Editing a minibinder against a Methylobacterium response regulator

The target is a response regulator from Methylobacterium, possibly just one domain of it: MPDSSVLVVDDHPVILRACGMVFEEAHAAVYCASDVEEGYRCFVANRPAVVVADLTYRDGSLSGLALIARIRALAPEARILVFSMHDDPTVVARALAAGATGYLLKDTTTSDLLAAFHRVRAGMLSIDHRLAIARREAMPHRFRQDIRQDTRHHTRSLS

The starting design is a 90-residue minibinder: SEEEEFKKRIEKLMYKLEEILEKIEEKKKEGKSYTKEGKRLLKILEKLNDIKEPGDKPPDSDPEYFESTVKSFDSFLKNLFERLLKKAEE

Structure prediction before any mutation:
């Protein structure tokens, strides 16, 4: 028996098949679903270690966001990797708020998909470096956080 | 229309990709060589990269059809085949 399992939810048959081949090579048991309702049923039935889900389905809606929220509500421990075209910071933020553990753009390699899978399986946040939210640390200095521990110093020249 | 003909060309090539991946998966499970199927897959990806969108991209509210179906998958599928072919040569 494989040591891990993955559910891939995507309405593009080529992506389902390609991801299946990738994860089988990594020795994961693979479940596939072609829409959000099938994906949810499959999650409930199999409780895979990781869910890899698209956000957009043929009706053009972001119904993957609802899928993520339903899975997170049912299983607080679920590991969910979004695998999507969307690089809009608002969409990325909504996916993370809905309960995604990671977010990877589809313009990528199989090695990057596997790396993201392993990080998400371990419960680690995994955000594609090309996304604006991954670059939060480049924000202007005036947005720096207040540091509560430094209450009595006027300045800190070498902190 | 020109847009509809463009989408049909893309869908035909995507269907062929699905068939080829299915053959590769079948041969891999049977322990058979899939080198020919892999080379055909790369040729189809090359054809997809040679297709030009008509005029400007559609003004739909979500990712454009061409990018959401074809261009964003290209590097992923090429990478997959290269890894599978490398393993088949072991």
């Amino acid at each position: 028996m494989p040591d891990s399992s993955v559910l891939v939810v995507d309405d593009h048959p080529v992506i389902l098949r390609a991801c299946g081949m990738v994860f089988e090579e990594a020795h994961a048991a693979v479940y596939c679903a072609s829409d959000v309702e099938e994906g949810y049923r499959c999650f409930v039935a199999n409780r895979p270690a990781v869910v890899v889900a698209d956000l957009t389905y043929r009706d053009g809606s972001l119904s993957g966001l609802a899928l993520i929220a339903r899975i997170r509500a049912l299983a607080p421990e679920a590991r969910i990797l979004v695998f999507s075209m969307h690089d809009d910071p608002t969409v990325v933020a909504r996916a993370l708020a809905a309960g995604a553990t990671g977010y990877l753009l589809k313009d990528t390699t199989t090695s990057d998909l596997l790396a993201a899978f392993h990080r998400v399986r371990a419960g680690m946040l995994s955000i594609d470096h090309r996304l604006a939210i991954a670059r939060r640390e480049a924000m202007p200095h005036r947005f720096r956080q207040d540091i509560r521990q430094d209450t009595r110093h006027h300045t800190r020249s070498l902190s | 229309s020109e847009e509809e003909e463009f989408k049909k060309r893309i869908e035909k090539l995507m269907y062929k990709l699905e068939e080829i991946l299915e053959k590769i998966e079948e041969k891999k499970k049977e322990g058979k060589s899939y080198t020919k199927e892999g080379k055909r897959l790369l040729k189809i990806l090359e054809k997809l990269n040679d297709i030009k969108e008509p005029g400007d991209k559609p003004p739909d509210s979500d990712p454009e059809y061409f990018e959401s179906t074809v261009k964003s998958f290209d590097s992923f599928l090429k990478n997959l085949f290269e890894r599978l072919l490398k393993k088949a040569e072991e």

The binder rests two helices on the target. Helix 1 lies across target Pro13, Val14, Arg17, Ala18 and Met21. Helix 3 runs from target Met85 past the loop at Lys106 to Thr109 and on to Thr110, with binder Phe76 set among target Ala18, Phe83 and Leu113. All structures and outcomes here come from computation, not laboratory measurement. Each mutant is made from, and compared with, the best design so far.

What does p.Glu25Lys do in helix 1? It is predicted to impair binding. The binder's glutamate forms a salt bridge with target Arg17, though it also lies near the like-charged target Glu24. The mutant has no reliable pose, perhaps because lysine brings a positive charge toward Arg17.

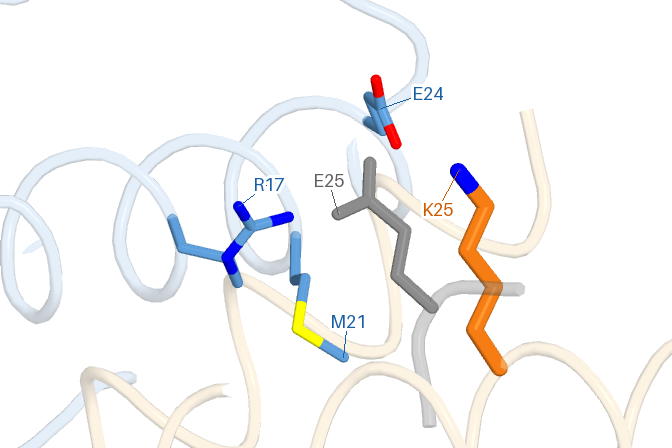
Binder p.Glu25Lys, overlaid on the earlier pose near target Arg17, Met21 and Glu24, with the old side chain gray, the new one orange and target residues blue. Throughout, dashed lines are the polar contacts of just the one model drawn; only those that persist from model to model count as bonds in the text.

How does p.Ser68Lys/p.Asn79Asp fare in helix 3? The pair is predicted to improve binding greatly and is carried forward. Binder position 68 trades contact with target Met85 for a salt bridge to target Asp87. Binder Asp79 keeps asparagine's hydrogen bonds to the backbone and side chain of target Thr110, now with a negative charge. This mutant alone cannot apportion the credit.

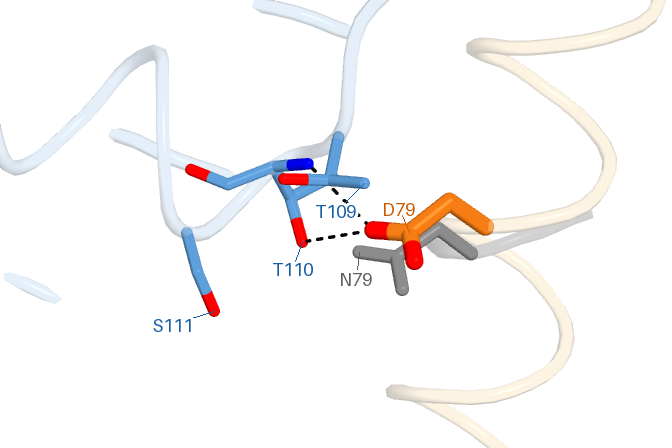
Binder p.Asn79Asp beside target Thr109, Thr110 and Ser111.

What about p.Phe73Arg? Binding is predicted to be much impaired. The binder's phenylalanine, in helix 3, rests against target His12 and Ile15, and with arginine no dependable pose emerges. A charged group probably suits this largely nonpolar patch poorly.

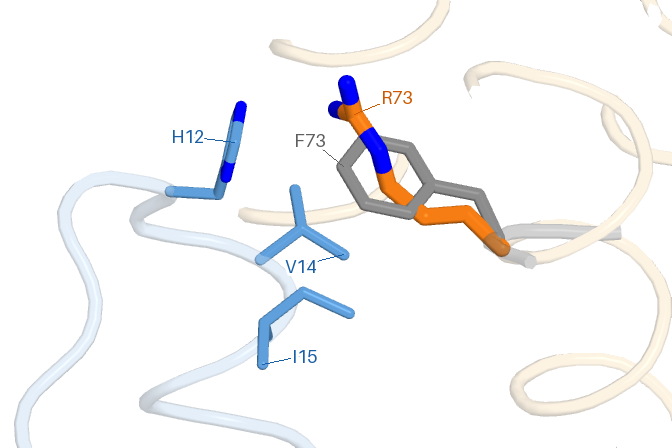
Binder p.Phe73Arg beside target His12, Val14 and Ile15.

What comes of p.Glu18Leu/p.Asp79Glu? It is predicted to impair binding severely. Binder Glu18, in helix 1, touches target Pro13 and Val14 and pairs with Arg17, while binder Asp79 hydrogen-bonds to target Thr110. One edit removes a charge and the other lengthens a side chain. The pose becomes uncertain, and either could be responsible.

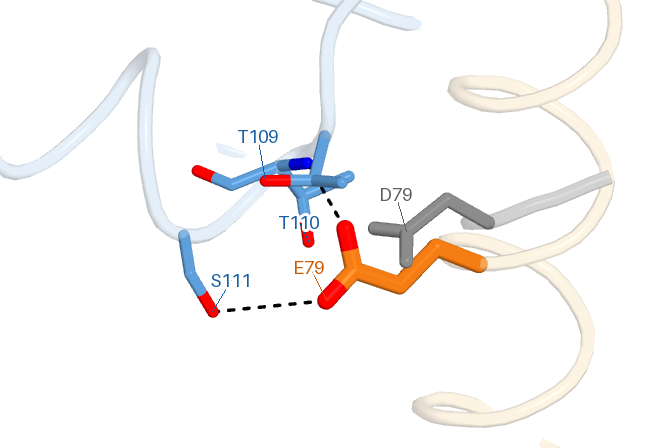
Binder p.Asp79Glu beside target Thr109, Thr110 and Ser111.

How does p.Tyr65Met compare? It is predicted to improve binding and is kept. Both side chains, in helix 3, lie against target Met85, and binder Thr69 now joins them there. Flexible methionine may fit this surface more closely than a rigid ring.

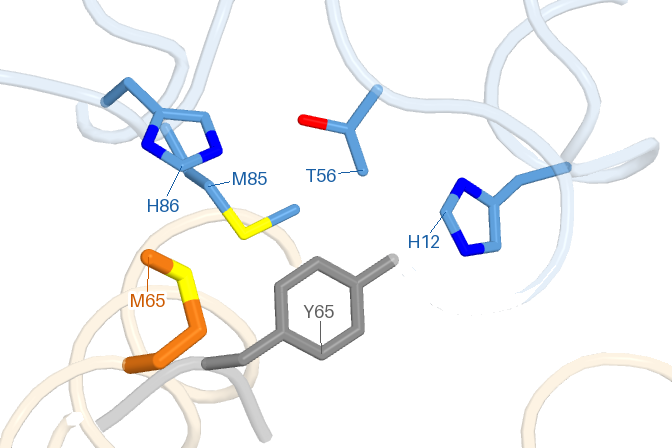
Binder p.Tyr65Met beside target His12, Thr56, Met85 and His86.

What happens one turn along, with p.Thr69Ser? The edit is predicted to impair binding sharply. Serine lacks threonine's methyl group but still touches target Met85. Elsewhere, binder Lys71 loses target Asp107 and binder Phe76 loses target Cys19. These small shifts do not readily explain so large an effect.

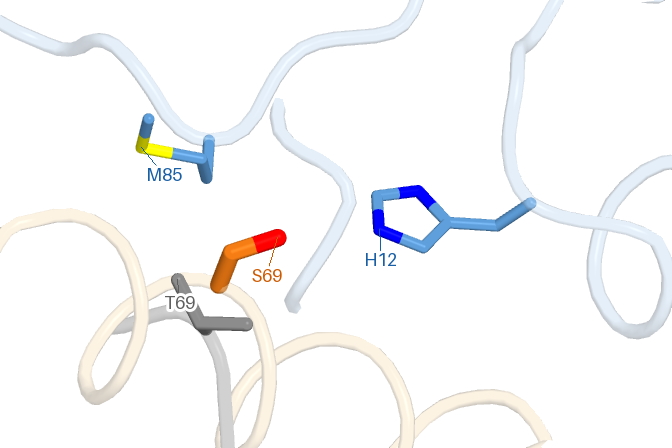
Binder p.Thr69Ser beside target His12 and Met85.

What is the effect of p.Asp79Asn? Restoring the original residue is predicted to impair binding greatly. The binder's aspartate hydrogen-bonds to target Thr110, and with its neutral counterpart this design has no convincing pose. Thr110 begins a helix, where exposed backbone NH groups commonly welcome a negative charge, which may explain the preference.

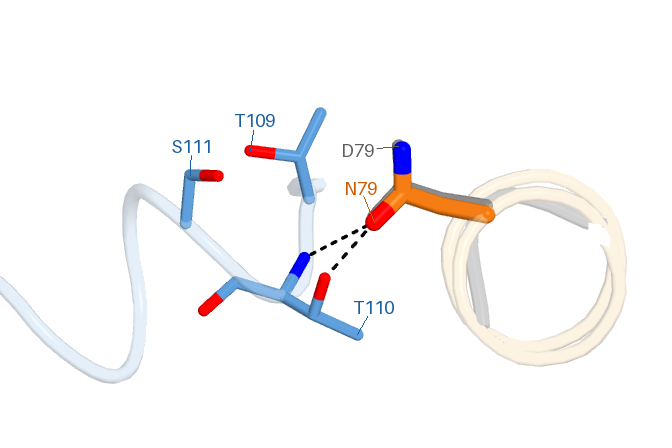
Binder p.Asp79Asn beside target Thr109, Thr110 and Ser111.

Where does p.Leu17Tyr/p.Thr69Trp lead? It is predicted to impair binding heavily. Binder Leu17, in helix 1, only grazes target Val14, while binder Thr69 sits against target Met85. With two large rings added, the binder cannot be placed with confidence. Crowding is plausible, but neither edit can be singled out.

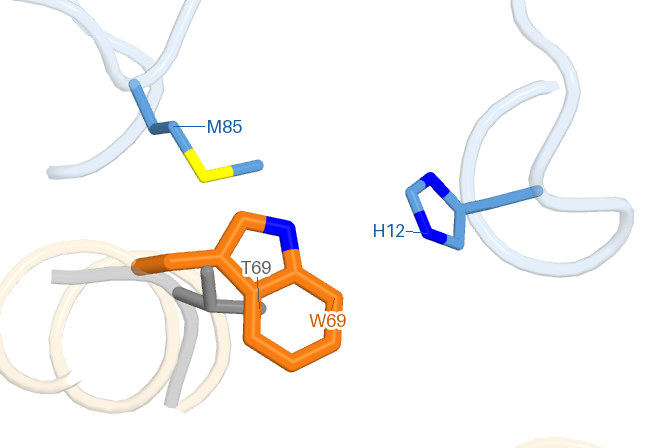
Binder p.Thr69Trp, overlaid on the earlier pose near target His12 and Met85.

And p.Asp79Glu by itself? Again, binding is predicted to be severely impaired. Glutamate preserves the charge, yet no reliable pose remains. Its extra carbon probably carries the carboxylate past the spot where aspartate meets target Thr110, so length seems to matter as well as charge.

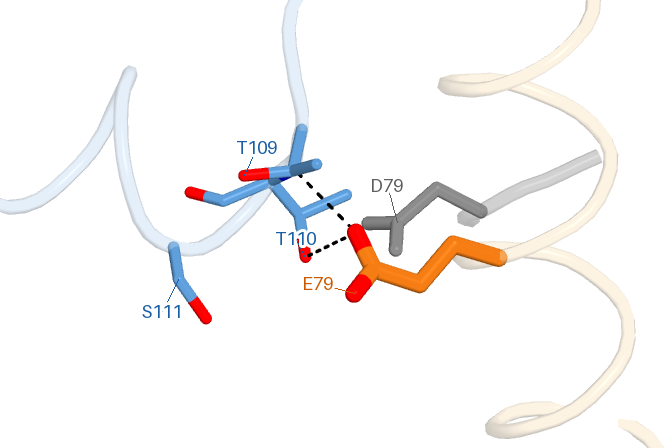
Binder p.Asp79Glu beside target Thr109, Thr110 and Ser111.

What does p.Glu25Tyr/p.Met65Tyr bring? It is predicted to impair binding by a wide margin. Binder Tyr25 touches target Met21 and hydrogen-bonds to Glu24, but binder positions 18 and 25 both lose their salt bridges to target Arg17. Binder Tyr65 scarcely reaches target Met85, and binder Thr69 loses it. Both regions change, so the cost may be shared.

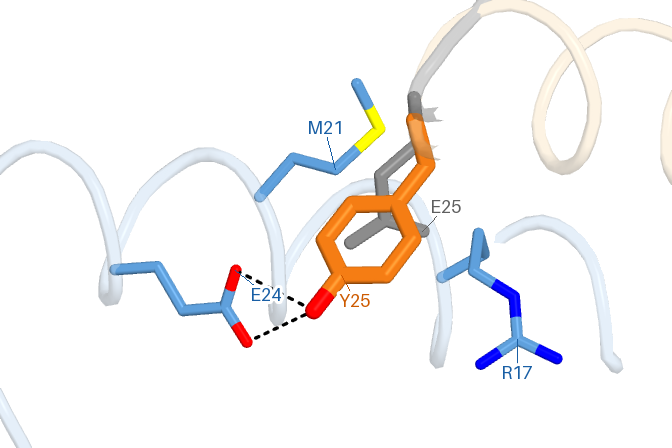
Binder p.Glu25Tyr beside target Arg17, Met21 and Glu24.

How does p.Arg83Trp turn out? It is predicted to improve binding and joins the best design so far. The arginine, in binder helix 3, forms a salt bridge with target Glu25 and a hydrogen bond to Ser111. Tryptophan instead lies against target Val22, Glu25 and Thr110, and its broad nonpolar face probably suits that surface. New salt bridges may help too, linking binder Lys28 to target Glu25 and binder Glu11 to target Arg58.

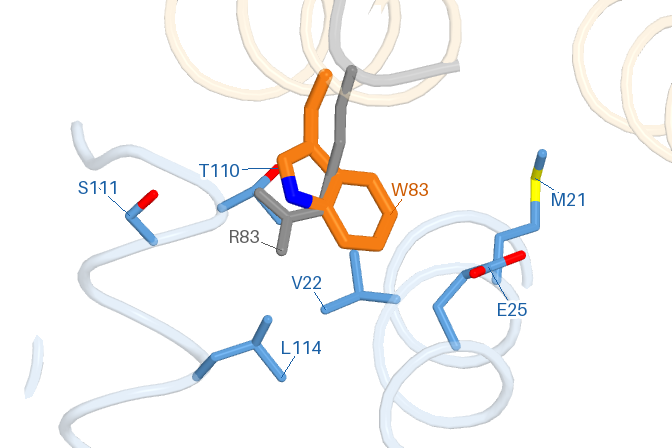
Binder p.Arg83Trp beside target Met21, Val22, Glu25, Thr110, Ser111 and Leu114.

What does p.Glu25Lys do in this background? It is predicted to impair binding greatly. Binder Lys25 still touches target Met21 and swaps the salt bridge with Arg17 for one with Glu24. Binder Glu11 loses target Arg58, and binder Glu18 loses target Val14. A positive charge near Arg17 may be unwelcome despite the new pairing.

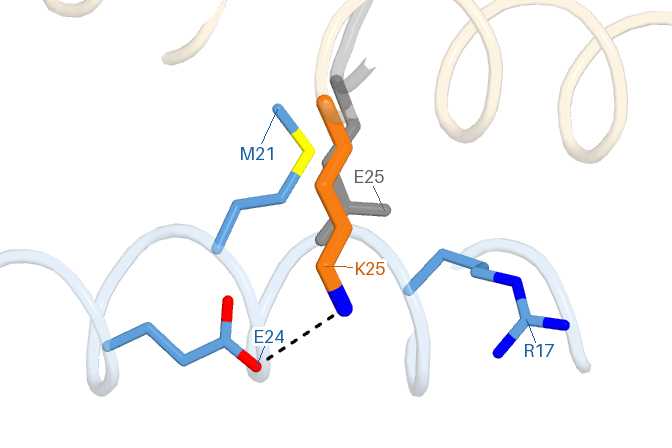
Binder p.Glu25Lys beside target Arg17, Met21 and Glu24.

What follows from p.Glu18Ala/p.Glu22Asp in helix 1? Binding is predicted to be strongly impaired. Binder Ala18 keeps target Pro13 and Val14 but loses Arg17. Binder Asp22 gains a salt bridge to that arginine, where glutamate merely touches it, yet this apparently fails to compensate.

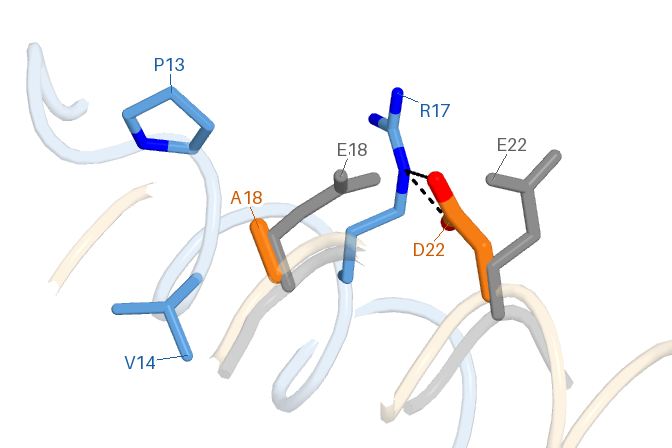
Binder p.Glu18Ala/p.Glu22Asp beside target Pro13, Val14 and Arg17.

And p.Glu18Ala alone? It is predicted to impair binding, though less than the pair does. Alanine again stays on target Pro13 and Val14 while giving up both the packing and the salt bridge with Arg17. That loss probably explains the result, and the comparison suggests that binder Asp22 adds a cost of its own.

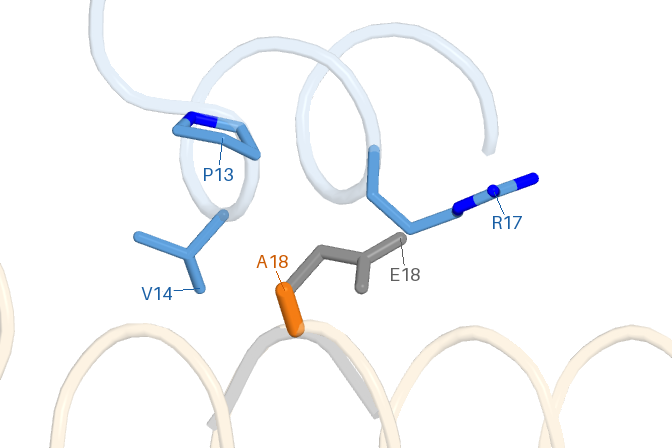
Binder p.Glu18Ala beside target Pro13, Val14 and Arg17.

How does p.Asp79Thr fare? It is predicted to impair binding drastically. Threonine retains contact with target Thr109 and the hydrogen bond to the Thr110 backbone, but lacks both the charge and the bond to the Thr110 side chain. Binder Phe76 also loses target Thr108. A hydroxyl seems a poor substitute for a well-placed carboxylate.

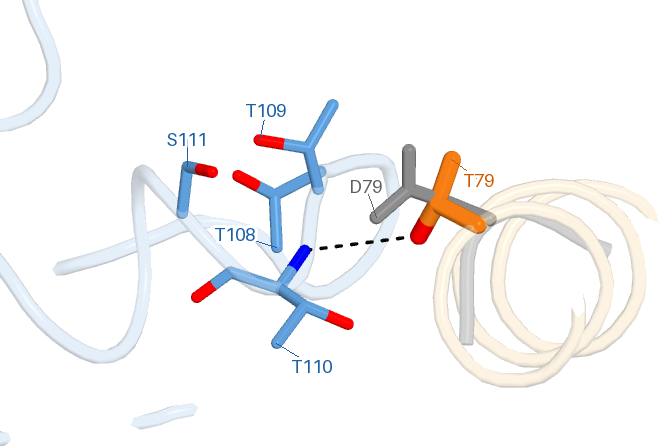
Binder p.Asp79Thr beside target Thr108, Thr109, Thr110 and Ser111.

What about p.Glu4Ala/p.Phe73Ile? Predicted binding is essentially unchanged, and the pair is not kept. Binder position 4, in helix 1, has no lasting target contact either way. Binder Ile73 holds target Ile15 but gives up His12 and Val14. Nonpolar character may matter more here than the ring itself.

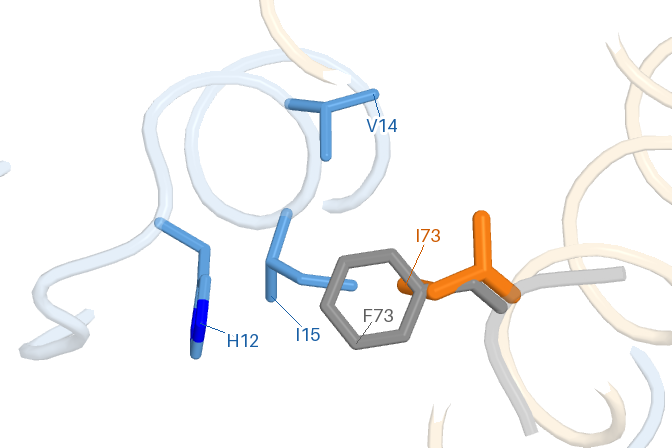
Binder p.Phe73Ile beside target His12, Val14 and Ile15.

What does p.Leu84Ala change in helix 3? It is predicted to impair binding greatly. The binder's leucine rests on target Met21, whereas alanine makes no consistent contact, and binder Glu11 loses its salt bridge to target Arg58. Lost nonpolar bulk is a likely cause.

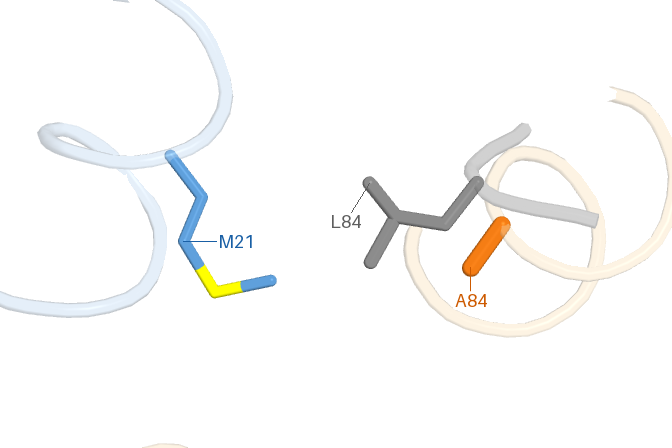
Binder p.Leu84Ala beside target Met21.

How does p.Glu25Asp compare? It leaves predicted binding about the same and is not adopted. Binder Asp25 stays by target Met21 and Glu24 but loses the Arg17 salt bridge, while binder Lys29 gains one with target Glu24. The sign of the charge may therefore count for more than that particular bridge. Binder Leu84 also slips off target Met21, so that contact alone may not explain leucine's value.

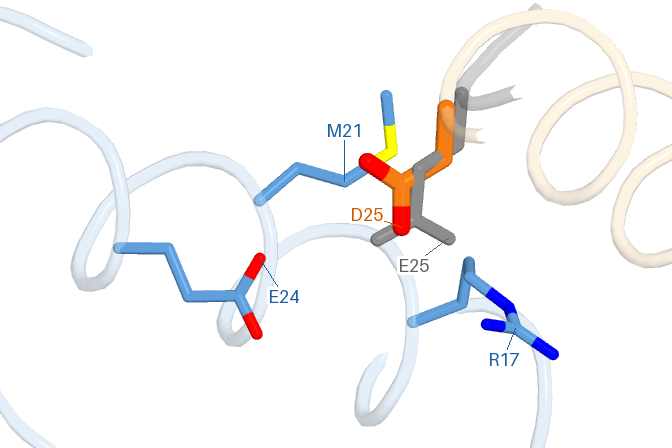
Binder p.Glu25Asp beside target Arg17, Met21 and Glu24.

The best design overall carries p.Tyr65Met/p.Ser68Lys/p.Asn79Asp/p.Arg83Trp. It has a confidently modelled interface and is predicted to bind far better than the starting design: SEEEEFKKRIEKLMYKLEEILEKIEEKKKEGKSYTKEGKRLLKILEKLNDIKEPGDKPPDSDPEMFEKTVKSFDSFLKDLFEWLLKKAEE

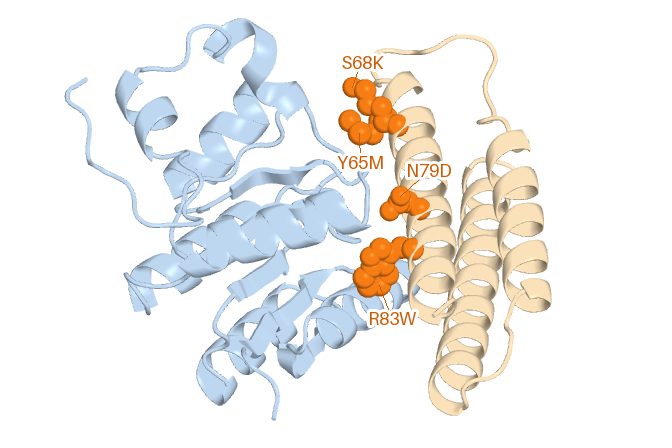
The final complex, with the target pale blue, the binder pale orange and side chains that differ from the start as orange spheres.

What does this target want from a binder? The predictions favor aspartate at binder position 79, facing target Thr110, over asparagine, glutamate or threonine. Near target Arg17, they favor glutamate at binder positions 18 and 22 and either acidic residue at 25. Around target Met85, they favor binder Met65 and Thr69. Binder Lys68 pairs with target Asp87, although its contribution is never isolated.

They also favor nonpolar side chains along binder helix 3: phenylalanine or isoleucine at 73 against target Ile15, tryptophan at 83 against target Val22, and leucine at 84 near target Met21. Binder Leu21, Phe76, Leu77 and Leu80 fill out the modelled interface but remain untested. The changes to avoid are a positive charge at binder position 25 or 73, trimming binder Glu18, Thr69 or Leu84, and altering the length or charge of binder Asp79.